Reading a nanobody interface on an S1 motif domain-containing protein

The target is an S1 motif domain-containing protein from Streptomyces, and the sequence used may be one domain of it.

Target, numbered sequentially from 1: MGPLPGEYRVVGTITELATRPVPAKFPDTAPDREARLVLDVRAVRGFLGRRDPARLGCTRFFAAPGAAERFRVGDTVAVTVRRSRPWVARAVEPATGPQWRAGR

Starting nanobody, also numbered sequentially: QVQLVESGGGLVQPGGSLRLSCAASGFTFSSRTMSWVRQAPGEGFEWVSSIDTDGSTSDGDSAKGRFTTSRDDAKNTLYLQMSNLQPEDTGVYYCATVLVVGDIPLFGSWGQGTQVTVSS

Co-folded model of the target and the binder:
Amino acid sequence: MGPLPGEYRVVGTITELATRPVPAKFPDTAPDREARLVLDVRAVRGFLGRRDPARLGCTRFFAAPGAAERFRVGDTVAVTVRRSRPWVARAVEPATGPQWRAGR
Amino acid sequence: QVQLVESGGGLVQPGGSLRLSCAASGFTFSSRTMSWVRQAPGEGFEWVSSIDTDGSTSDGDSAKGRFTTSRDDAKNTLYLQMSNLQPEDTGVYYCATVLVVGDIPLFGSWGQGTQVTVSS
């Protein structure tokens, strides 16, 4: 299934991956955690089509902390984002099948 | 390798002003759109402003009328002048490179951030 309206899939190889605490709003609460990942981007696909970035380079995303346990540096993944907060990875999925390869 | 180093944060009382700087290296600064993004404690990141290569700026709702973004391409430096600061402006401020692919802005390299604290 392709992206829904307003969603984008950013496909690339993980070059950095870590889990970090998010600073707590209140001093006595445990901080939330998030995964930080950096992709070497190969393709971006939106609802109305795709773009194959010629020289996009690395792009940073933040995801639920489980992404750091499910993946490792060197994995090829698809990250689902929205335009309004494109650094928020709403999903991170393996991207090894033909449907994730960049076209040209 | 791209490096972005923010500075100029600190503790300020409500109504105060601060000027943030972001020193850039490892890429052609004058050919890149740049942004300021912030993260308040316990919250997600919020877009503050962007500045294109020709100096035109776009501001997020929280910045309009109070913050001015500028760049000095000769010094490879991005600036954020903040005025009339309020407690809700407290957070870590990051500069980032931006590349638009189609109609989506992708945020590339980010600095480590500078802390701004607005408190009585």

Every structure and every outcome below was computed by a prediction model and scored at the interface; nothing was measured in an assay.

Round 1. The mutations were L99I and F107R, both in the nanobody's CDR3, the loop that supplies much of its contact surface. Leu99 rested against the target's Leu56. Phe107 lay against Pro86 and Trp87 of the target, while its backbone hydrogen-bonded with the backbone of Arg60. The pair was predicted to bind far more weakly, and the model could no longer place the nanobody with confidence, so there are no new contacts to read. One plausible reason is that F107R trades an aromatic ring for a positive charge close to the target's own Arg60. The baseline stayed as it was.

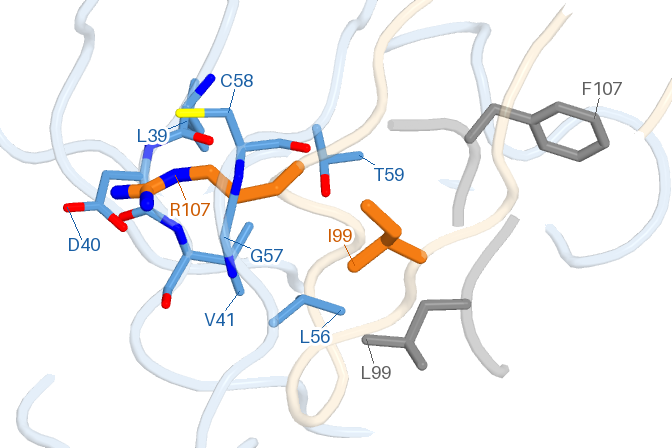
Close-up of L99I and F107R laid onto the earlier pose, with old side chains gray, new ones orange and target residues, including Leu56 and Thr59, blue. Only one of the repeated predictions is pictured each time, with dashes for its possible hydrogen bonds; some don't hold up in repeat predictions, and the text doesn't count them.

Round 2. Three CDR3 mutations came together: D103L, I104L and G108Q. Asp103 hydrogen-bonded to the target's Tyr8 and, through its backbone, to Arg83. Ile104 sat against Tyr8, Arg83 and Pro86, and Gly108 only grazed Cys58, Thr59 and Arg60. Computed binding went up, and all three mutations entered the baseline. Leu103 made only light contact with Tyr8 and Arg83, while Leu104 settled against Tyr8 and Val81. The side chain of Gln108 hydrogen-bonded to the backbone of Leu56 and lay against Cys58. Glycine has no side chain to offer, so the new glutamine contacts may well have helped, though the three changes were not separated.

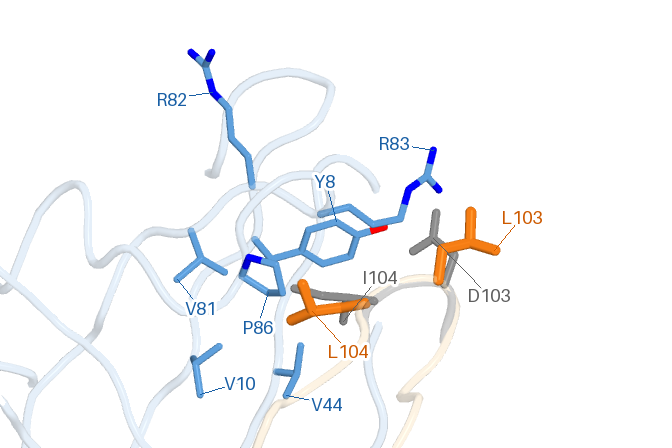
Close-up of D103L and I104L beside target residues Tyr8, Val81, Arg83 and Pro86.

Round 3. The mutations were L99S, L103A and L104D. In the baseline, Leu99 touched the target's Leu56 lightly, Leu103 did the same with Tyr8 and Arg83, and Leu104 was held more firmly against Tyr8 and Val81. The trio was far inferior by the score, with no dependable placement on the target. All three changes remove greasy surface, and L104D also puts a charge where a hydrophobic side chain had been, which is probably costly. The baseline did not change.

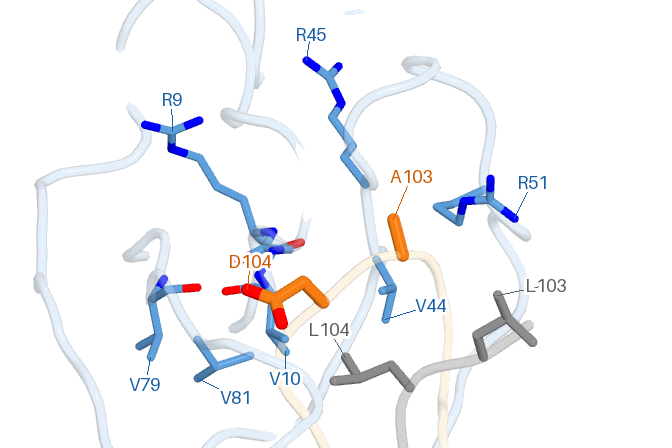
Close-up of L103A and L104D laid onto the earlier pose, near target residues Tyr8, Val44 and Val81.

Round 4. This round combined L99F, P105T and F107W. Leu99 had its slight contact with the target's Leu56, Pro105 rested on Pro86, and Phe107 covered Pro86 and Trp87 while keeping its backbone pairing with Arg60. Computed binding went down sharply, and the predicted docking became unreliable. Two of the new side chains are bulkier than the old ones, so crowding is a reasonable suspicion, but no single mutation can be blamed. None was carried forward.

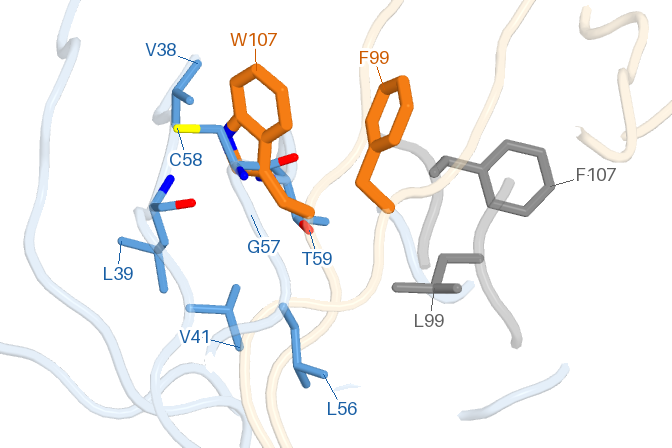
Close-up of L99F and F107W laid onto the earlier pose, near target residues Leu56, Cys58 and Thr59.

Round 5. The mutations were L103D, L104V and Q108G. Leu103 brushed the target's Tyr8 and Arg83, Leu104 sat against Tyr8 and Val81, and Gln108 held the backbone of Leu56 and touched Cys58. The variant was predicted to bind much more weakly, again without a trustworthy pose. Asp103 and Gly108 are the starting residues, so this is the starting nanobody with Val in place of Ile at position 104. Valine's smaller side chain probably fills that site less well. The baseline was kept.

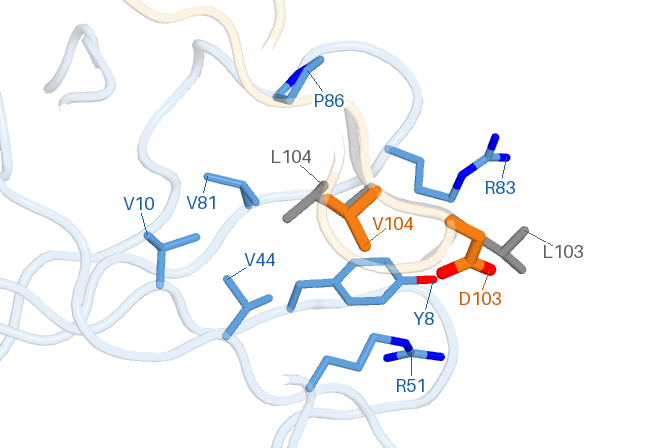
Close-up of L103D and L104V beside target residues Tyr8, Val81, Arg83 and Pro86.

Round 6. Here L103G was paired with L106I. Leu103 made light contact with the target's Tyr8 and Arg83, and Leu106 lay against Thr59. The pair was inferior by the score, though this time the model still gave a readable interface. Gly103 made a backbone hydrogen bond to Arg83, and Ile106 touched both Leu56 and Thr59. Against that, Pro105 lost Pro86, Phe107 lost its backbone pairing with Arg60, and Gln108 lost Cys58. Glycine is flexible, which may have loosened the loop. Neither mutation was retained.

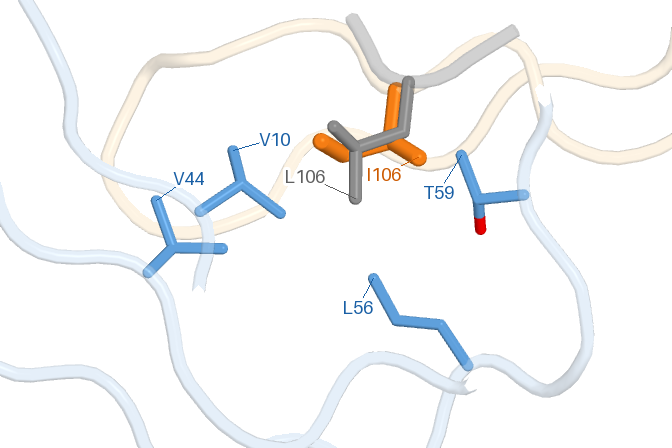
Close-up of L106I beside target residues Val10, Val44, Leu56 and Thr59.

Round 7. The mutations were L99V and L104P. Leu99 made a slight contact with the target's Leu56, while Leu104 was set against Tyr8 and Val81. Predicted binding weakened greatly, and confidence in the docked position was lost. Proline is rigid and has a smaller side chain than leucine, so L104P may have both bent the loop and given up contact. L99V was not tested alone. The baseline remained.

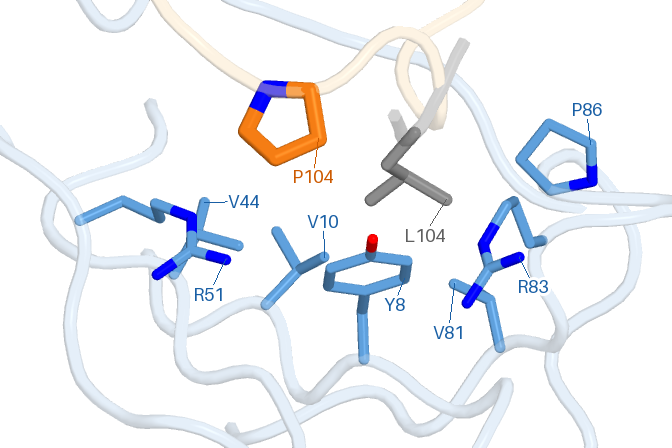
Close-up of L104P beside target residues Tyr8, Val44, Val81 and Pro86.

Round 8. V101L, P105V and Q108Y were made together. Val101 sat against the target's Val44 and Leu56, Pro105 against Pro86, and Gln108 against Cys58 with its side-chain hydrogen bond to the backbone of Leu56. The score fell far below the baseline, and no reliable arrangement emerged. Tyrosine is much larger than glutamine, so it may not fit where Gln108 had been, but the other two changes could share the cost. All three were dropped.

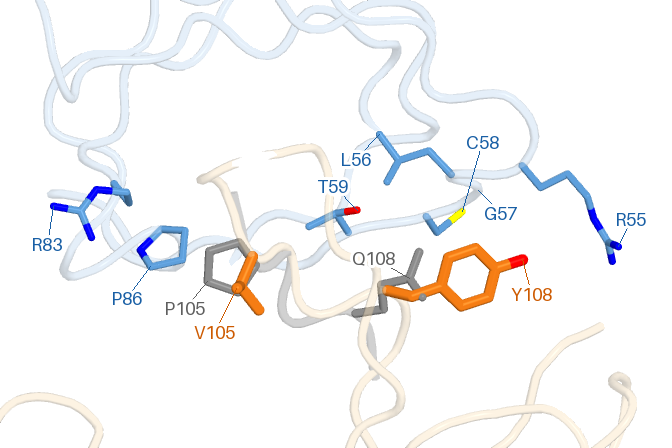
Close-up of P105V and Q108Y near target residues Leu56, Cys58, Arg83 and Pro86.

Round 9. This set was L103H, F107L and Q108Y. Leu103 had its light touch on the target's Tyr8 and Arg83. Phe107 contributed contact with Pro86 and Trp87 plus the backbone pairing with Arg60, and Gln108 contacted Leu56 and Cys58 as before. The combination was predicted to bind far more weakly, with nothing dependable to read at the interface. F107L removes the aromatic ring that faced Pro86 and Trp87, a likely loss. The baseline was unchanged.

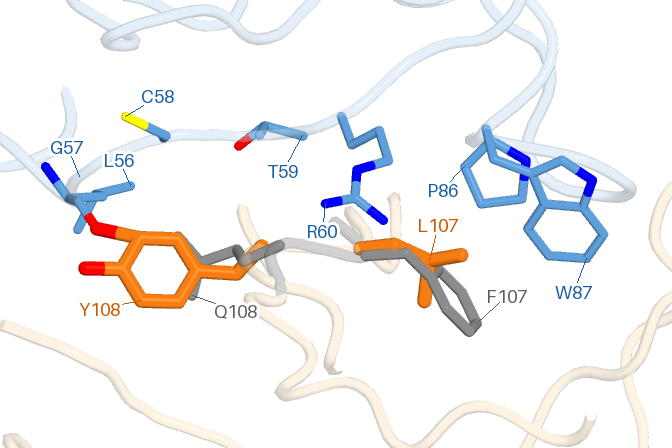
Close-up of F107L and Q108Y near target residues Leu56, Arg60, Pro86 and Trp87.

Round 10. The mutations were L103D, L104F and P105R. Leu103 lightly met the target's Tyr8 and Arg83, Leu104 sat against Tyr8 and Val81, and Pro105 lay on Pro86. Computed binding went down, though less drastically than in the rounds where the pose was lost. Asp103 made slight contact with Arg51 and Arg83. Phe104 reached Tyr8, Val44, Gly46 and Arg51, and the backbone of Arg105 hydrogen-bonded to Tyr8. Val101, however, lost its contact with Val44, perhaps because the larger Phe104 took its place there. The baseline stood.

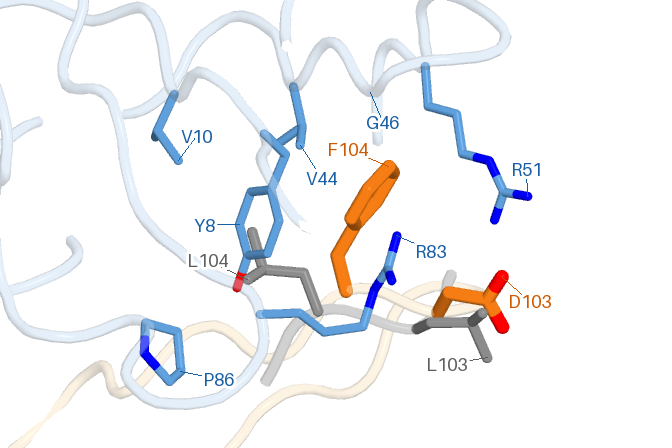
Close-up of L103D and L104F beside target residues Tyr8, Val44, Arg51 and Arg83.

Round 11. G102W and L103F were tried together. Gly102 came close to the target's Arg51 without much contact, and Leu103 did likewise with Tyr8 and Arg83. The pair was much inferior by the score, and the model lost its confident placement. Replacing glycine, the smallest residue, with tryptophan, the largest, probably crowds the loop. Whether Phe103 would be tolerated alone is unknown. Neither change was kept.

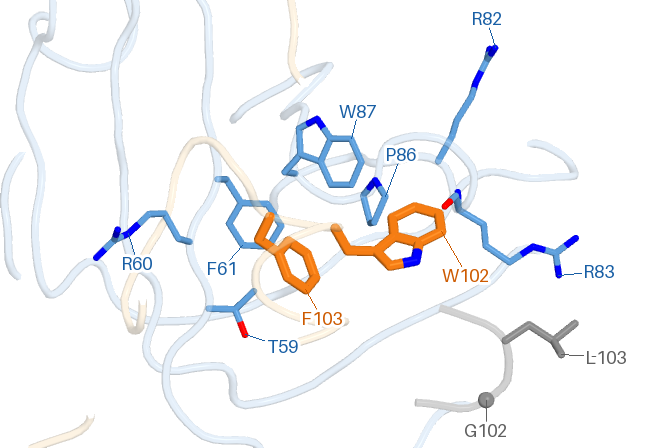
Close-up of G102W and L103F laid onto the earlier pose, near target residues Arg60, Arg83, Pro86 and Trp87.

Round 12. The mutations were L104I, P105M and Q108W. Leu104 rested on the target's Tyr8 and Val81, Pro105 on Pro86, and Gln108 on Cys58, with its hydrogen bond to the backbone of Leu56. Predicted binding dropped steeply, and the docked position could not be trusted. Isoleucine at 104 had given a readable interface in the starting design, so suspicion falls more on the other two, perhaps on the bulk of Trp108. The baseline was retained.

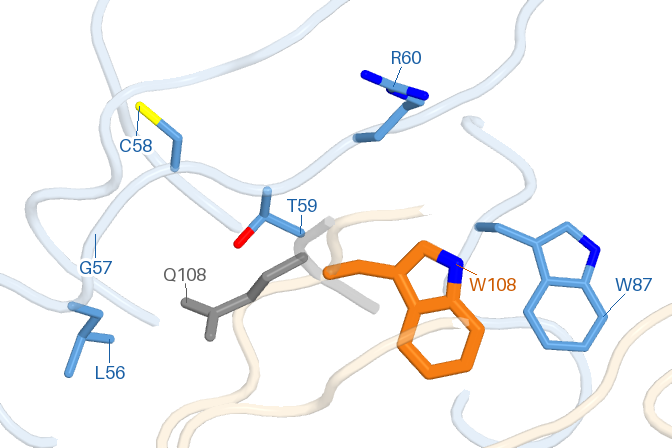
Close-up of Q108W laid onto the earlier pose, near target residues Leu56, Cys58, Thr59 and Trp87.

Round 13. V101D, F107L and Q108Y formed the next set. Val101 lay against the target's Val44 and Leu56, Phe107 against Pro86 and Trp87 with its backbone pairing to Arg60, and Gln108 against Cys58 while bonded to Leu56. The result was a large predicted weakening and no credible pose. V101D would place a negative charge beside two hydrophobic target residues, an unfavorable exchange in plain chemical terms. The baseline carried on.

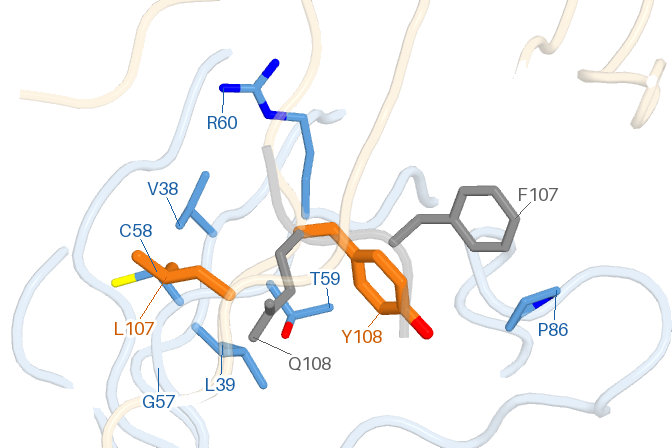
Close-up of F107L and Q108Y laid onto the earlier pose, near target residues Cys58, Thr59, Arg60 and Pro86.

Round 14. The mutations were G102V and L104Y. Gly102 passed close to the target's Arg51, and Leu104 was lodged against Tyr8 and Val81. Computed binding fell by a wide margin, and the interface was no longer modelled with confidence. Both replacements are larger than the residues they displaced, and Tyr104 also adds a polar group, so a poorer fit is likely. Both were discarded.

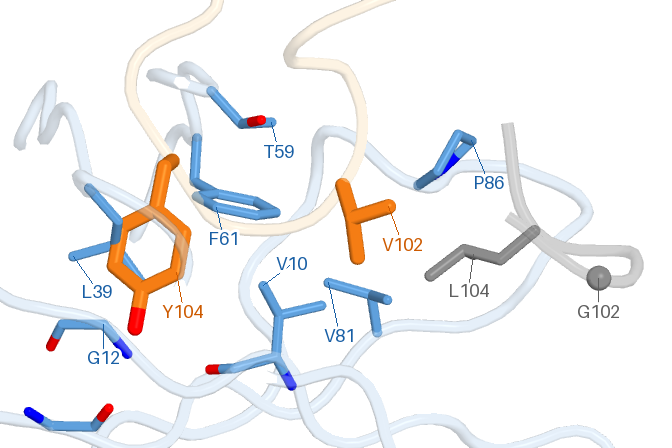
Close-up of G102V and L104Y laid onto the earlier pose, near target residues Val10, Thr59, Val81 and Pro86.

Round 15. D54G, in CDR2, was paired with L103W in CDR3. Asp54 had no steady contact with the target, and Leu103 only skimmed Tyr8 and Arg83. The pair was superior by the score and became the new baseline. Gly54 still touched nothing steadily. The backbone of Trp103 hydrogen-bonded to Arg83, and Gln108 gained a hydrogen bond to Thr59. Those added polar contacts may explain some of the gain, but the contacts show no role for D54G.

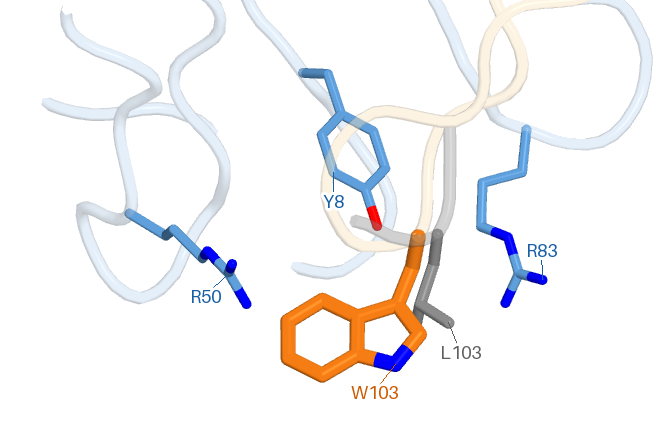
Close-up of L103W beside target residues Tyr8, Arg50 and Arg83.

Round 16. L106F, F107L and Q108Y were introduced together. Leu106 rested on the target's Thr59. Phe107 covered Pro86 and Trp87 and paired with the backbone of Arg60, and Gln108 contacted Cys58 and Thr59, with hydrogen bonds to Thr59 and the backbone of Leu56. The set was predicted to bind far more weakly, and its placement was not reliable. Three neighboring contact residues changed size at once, so a disrupted fit is the simplest guess. The baseline held.

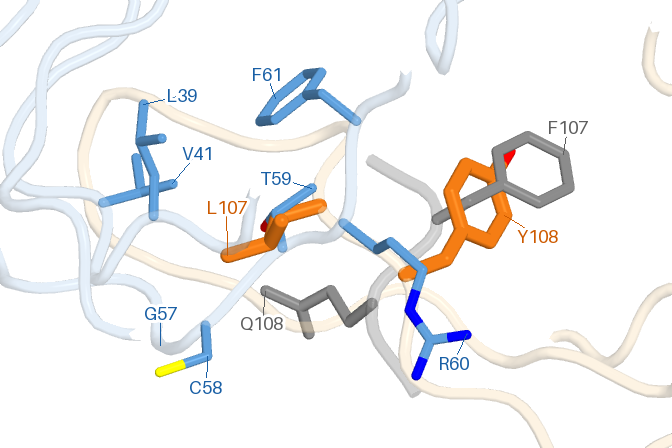
Close-up of F107L and Q108Y laid onto the earlier pose, near target residues Cys58, Thr59, Arg60 and Phe61.

Round 17. The mutations were D52N in CDR2, with V100F and W103L in CDR3. Neither Asp52 nor Val100 had a steady contact with the target, while Trp103 used its backbone to hydrogen-bond to Arg83. The score predicted tighter binding, and all three were carried forward. Asn52 and Phe100 still made no steady contact, so the contacts do not explain what they contributed. Leu103 lay against Arg83, more firmly than the earlier leucine had, and that hydrophobic contact may be part of the improvement.

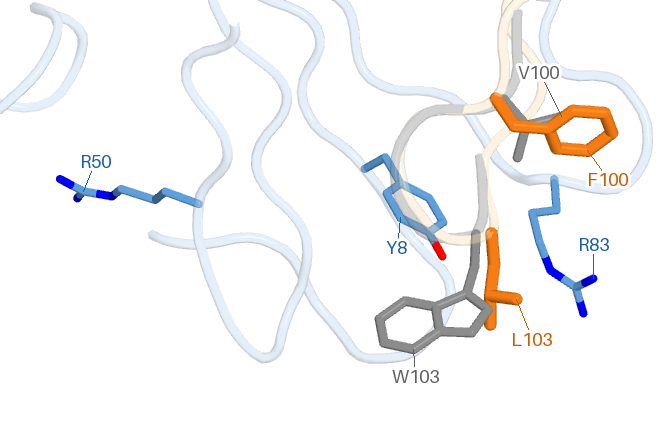
Close-up of V100F and W103L beside target residues Tyr8, Arg50 and Arg83.

Round 18. L99F, L104Q and F107Y came next. Leu99 was seated against the target's Leu56, and Leu104 against Tyr8, Val81 and Arg83. Phe107 lay on Pro86 and Trp87, with its backbone paired to Arg60. Predicted binding was much weaker, and the model gave no firm pose. L104Q puts a polar side chain in a largely hydrophobic spot, a probable part of the cost. The baseline was left alone.

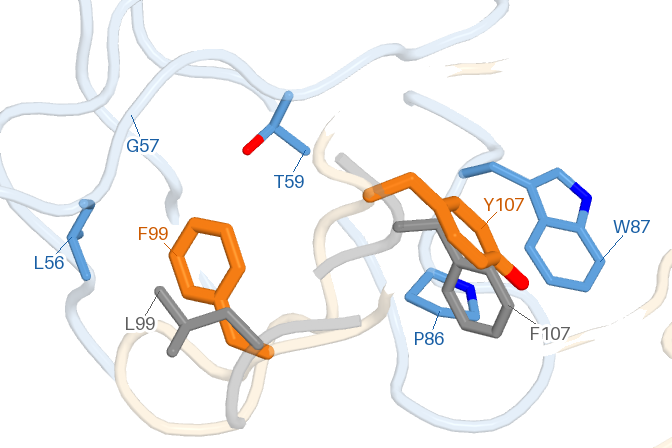
Close-up of L99F and F107Y laid onto the earlier pose, near target residues Leu56, Thr59, Pro86 and Trp87.

Round 19. The mutations were L104F, P105Y and Q108T. Leu104 sat against the target's Tyr8, Val81 and Arg83, and Pro105 against Arg83 and Pro86. Gln108 touched Cys58 and Thr59 and hydrogen-bonded to Thr59 and the backbone of Leu56. The trio scored far below the baseline, without a confident interface. Threonine is shorter than glutamine and may not reach the same partners, though the two aromatic replacements could matter as much. None was adopted.

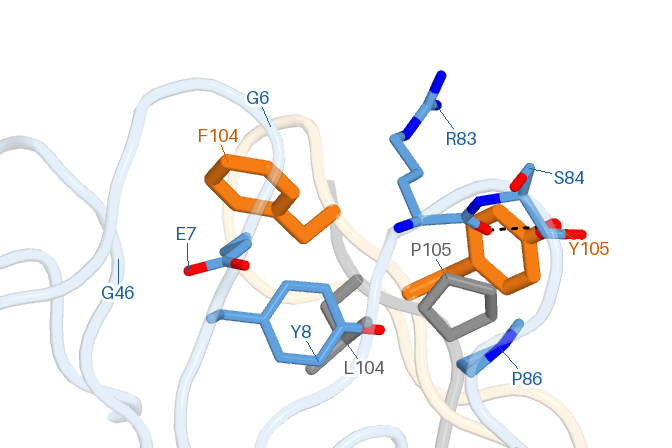
Close-up of L104F and P105Y beside target residues Tyr8, Gly46, Arg83 and Pro86.

The best design overall was therefore the one from round 17. It carries D52N, D54G, V100F, D103L, I104L and G108Q, and is predicted to bind far more tightly than the starting nanobody, with moderate confidence in the modelled interface.

Final nanobody: QVQLVESGGGLVQPGGSLRLSCAASGFTFSSRTMSWVRQAPGEGFEWVSSINTGGSTSDGDSAKGRFTTSRDDAKNTLYLQMSNLQPEDTGVYYCATVLFVGLLPLFQSWGQGTQVTVSS

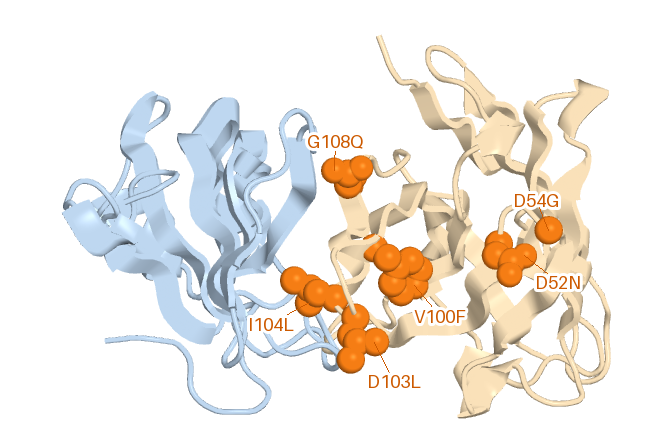
The whole final complex, with the target pale blue, the nanobody pale orange and the side chains that differ from the start shown as orange spheres.

What does this target want from a binder? The predictions favor a mostly hydrophobic CDR3 with one well-placed polar residue. At position 104, leucine is the best supported choice: it sits against the target's Tyr8, Val81 and Arg83, and every set that replaced it scored worse. At 103, leucine and tryptophan both appeared in improved designs, while sets with Asp, Gly, Ala, His or Phe lost ground. Position 108 favors glutamine, which can hydrogen-bond to Thr59 and the backbone of Leu56; sets with Gly, Tyr, Trp or Thr there fell short.

Phe107, against Pro86 and Trp87, is best left alone, since sets with Arg, Trp, Leu or Tyr all scored far lower. The same caution covers Leu99, Val101, Gly102, Pro105 and Leu106. These positions were always changed alongside others, so the advice is to preserve them, not proof that each is essential.

The framework also contributes. In the final model Val37, Phe45, Trp47 and Trp110 gather around the target's Trp87, Gln39 hydrogen-bonds to Arg20, and Gly42 pairs with the backbone of Pro23. None of these was varied, so keeping them is the cautious course.

What to avoid, on these predictions, is charge in the hydrophobic part of CDR3, bulk at Gly102 or Gln108, and several simultaneous changes to residues already in contact. D52N, D54G and V100F came with gains but touch nothing steadily, so their value remains open until each is tested alone.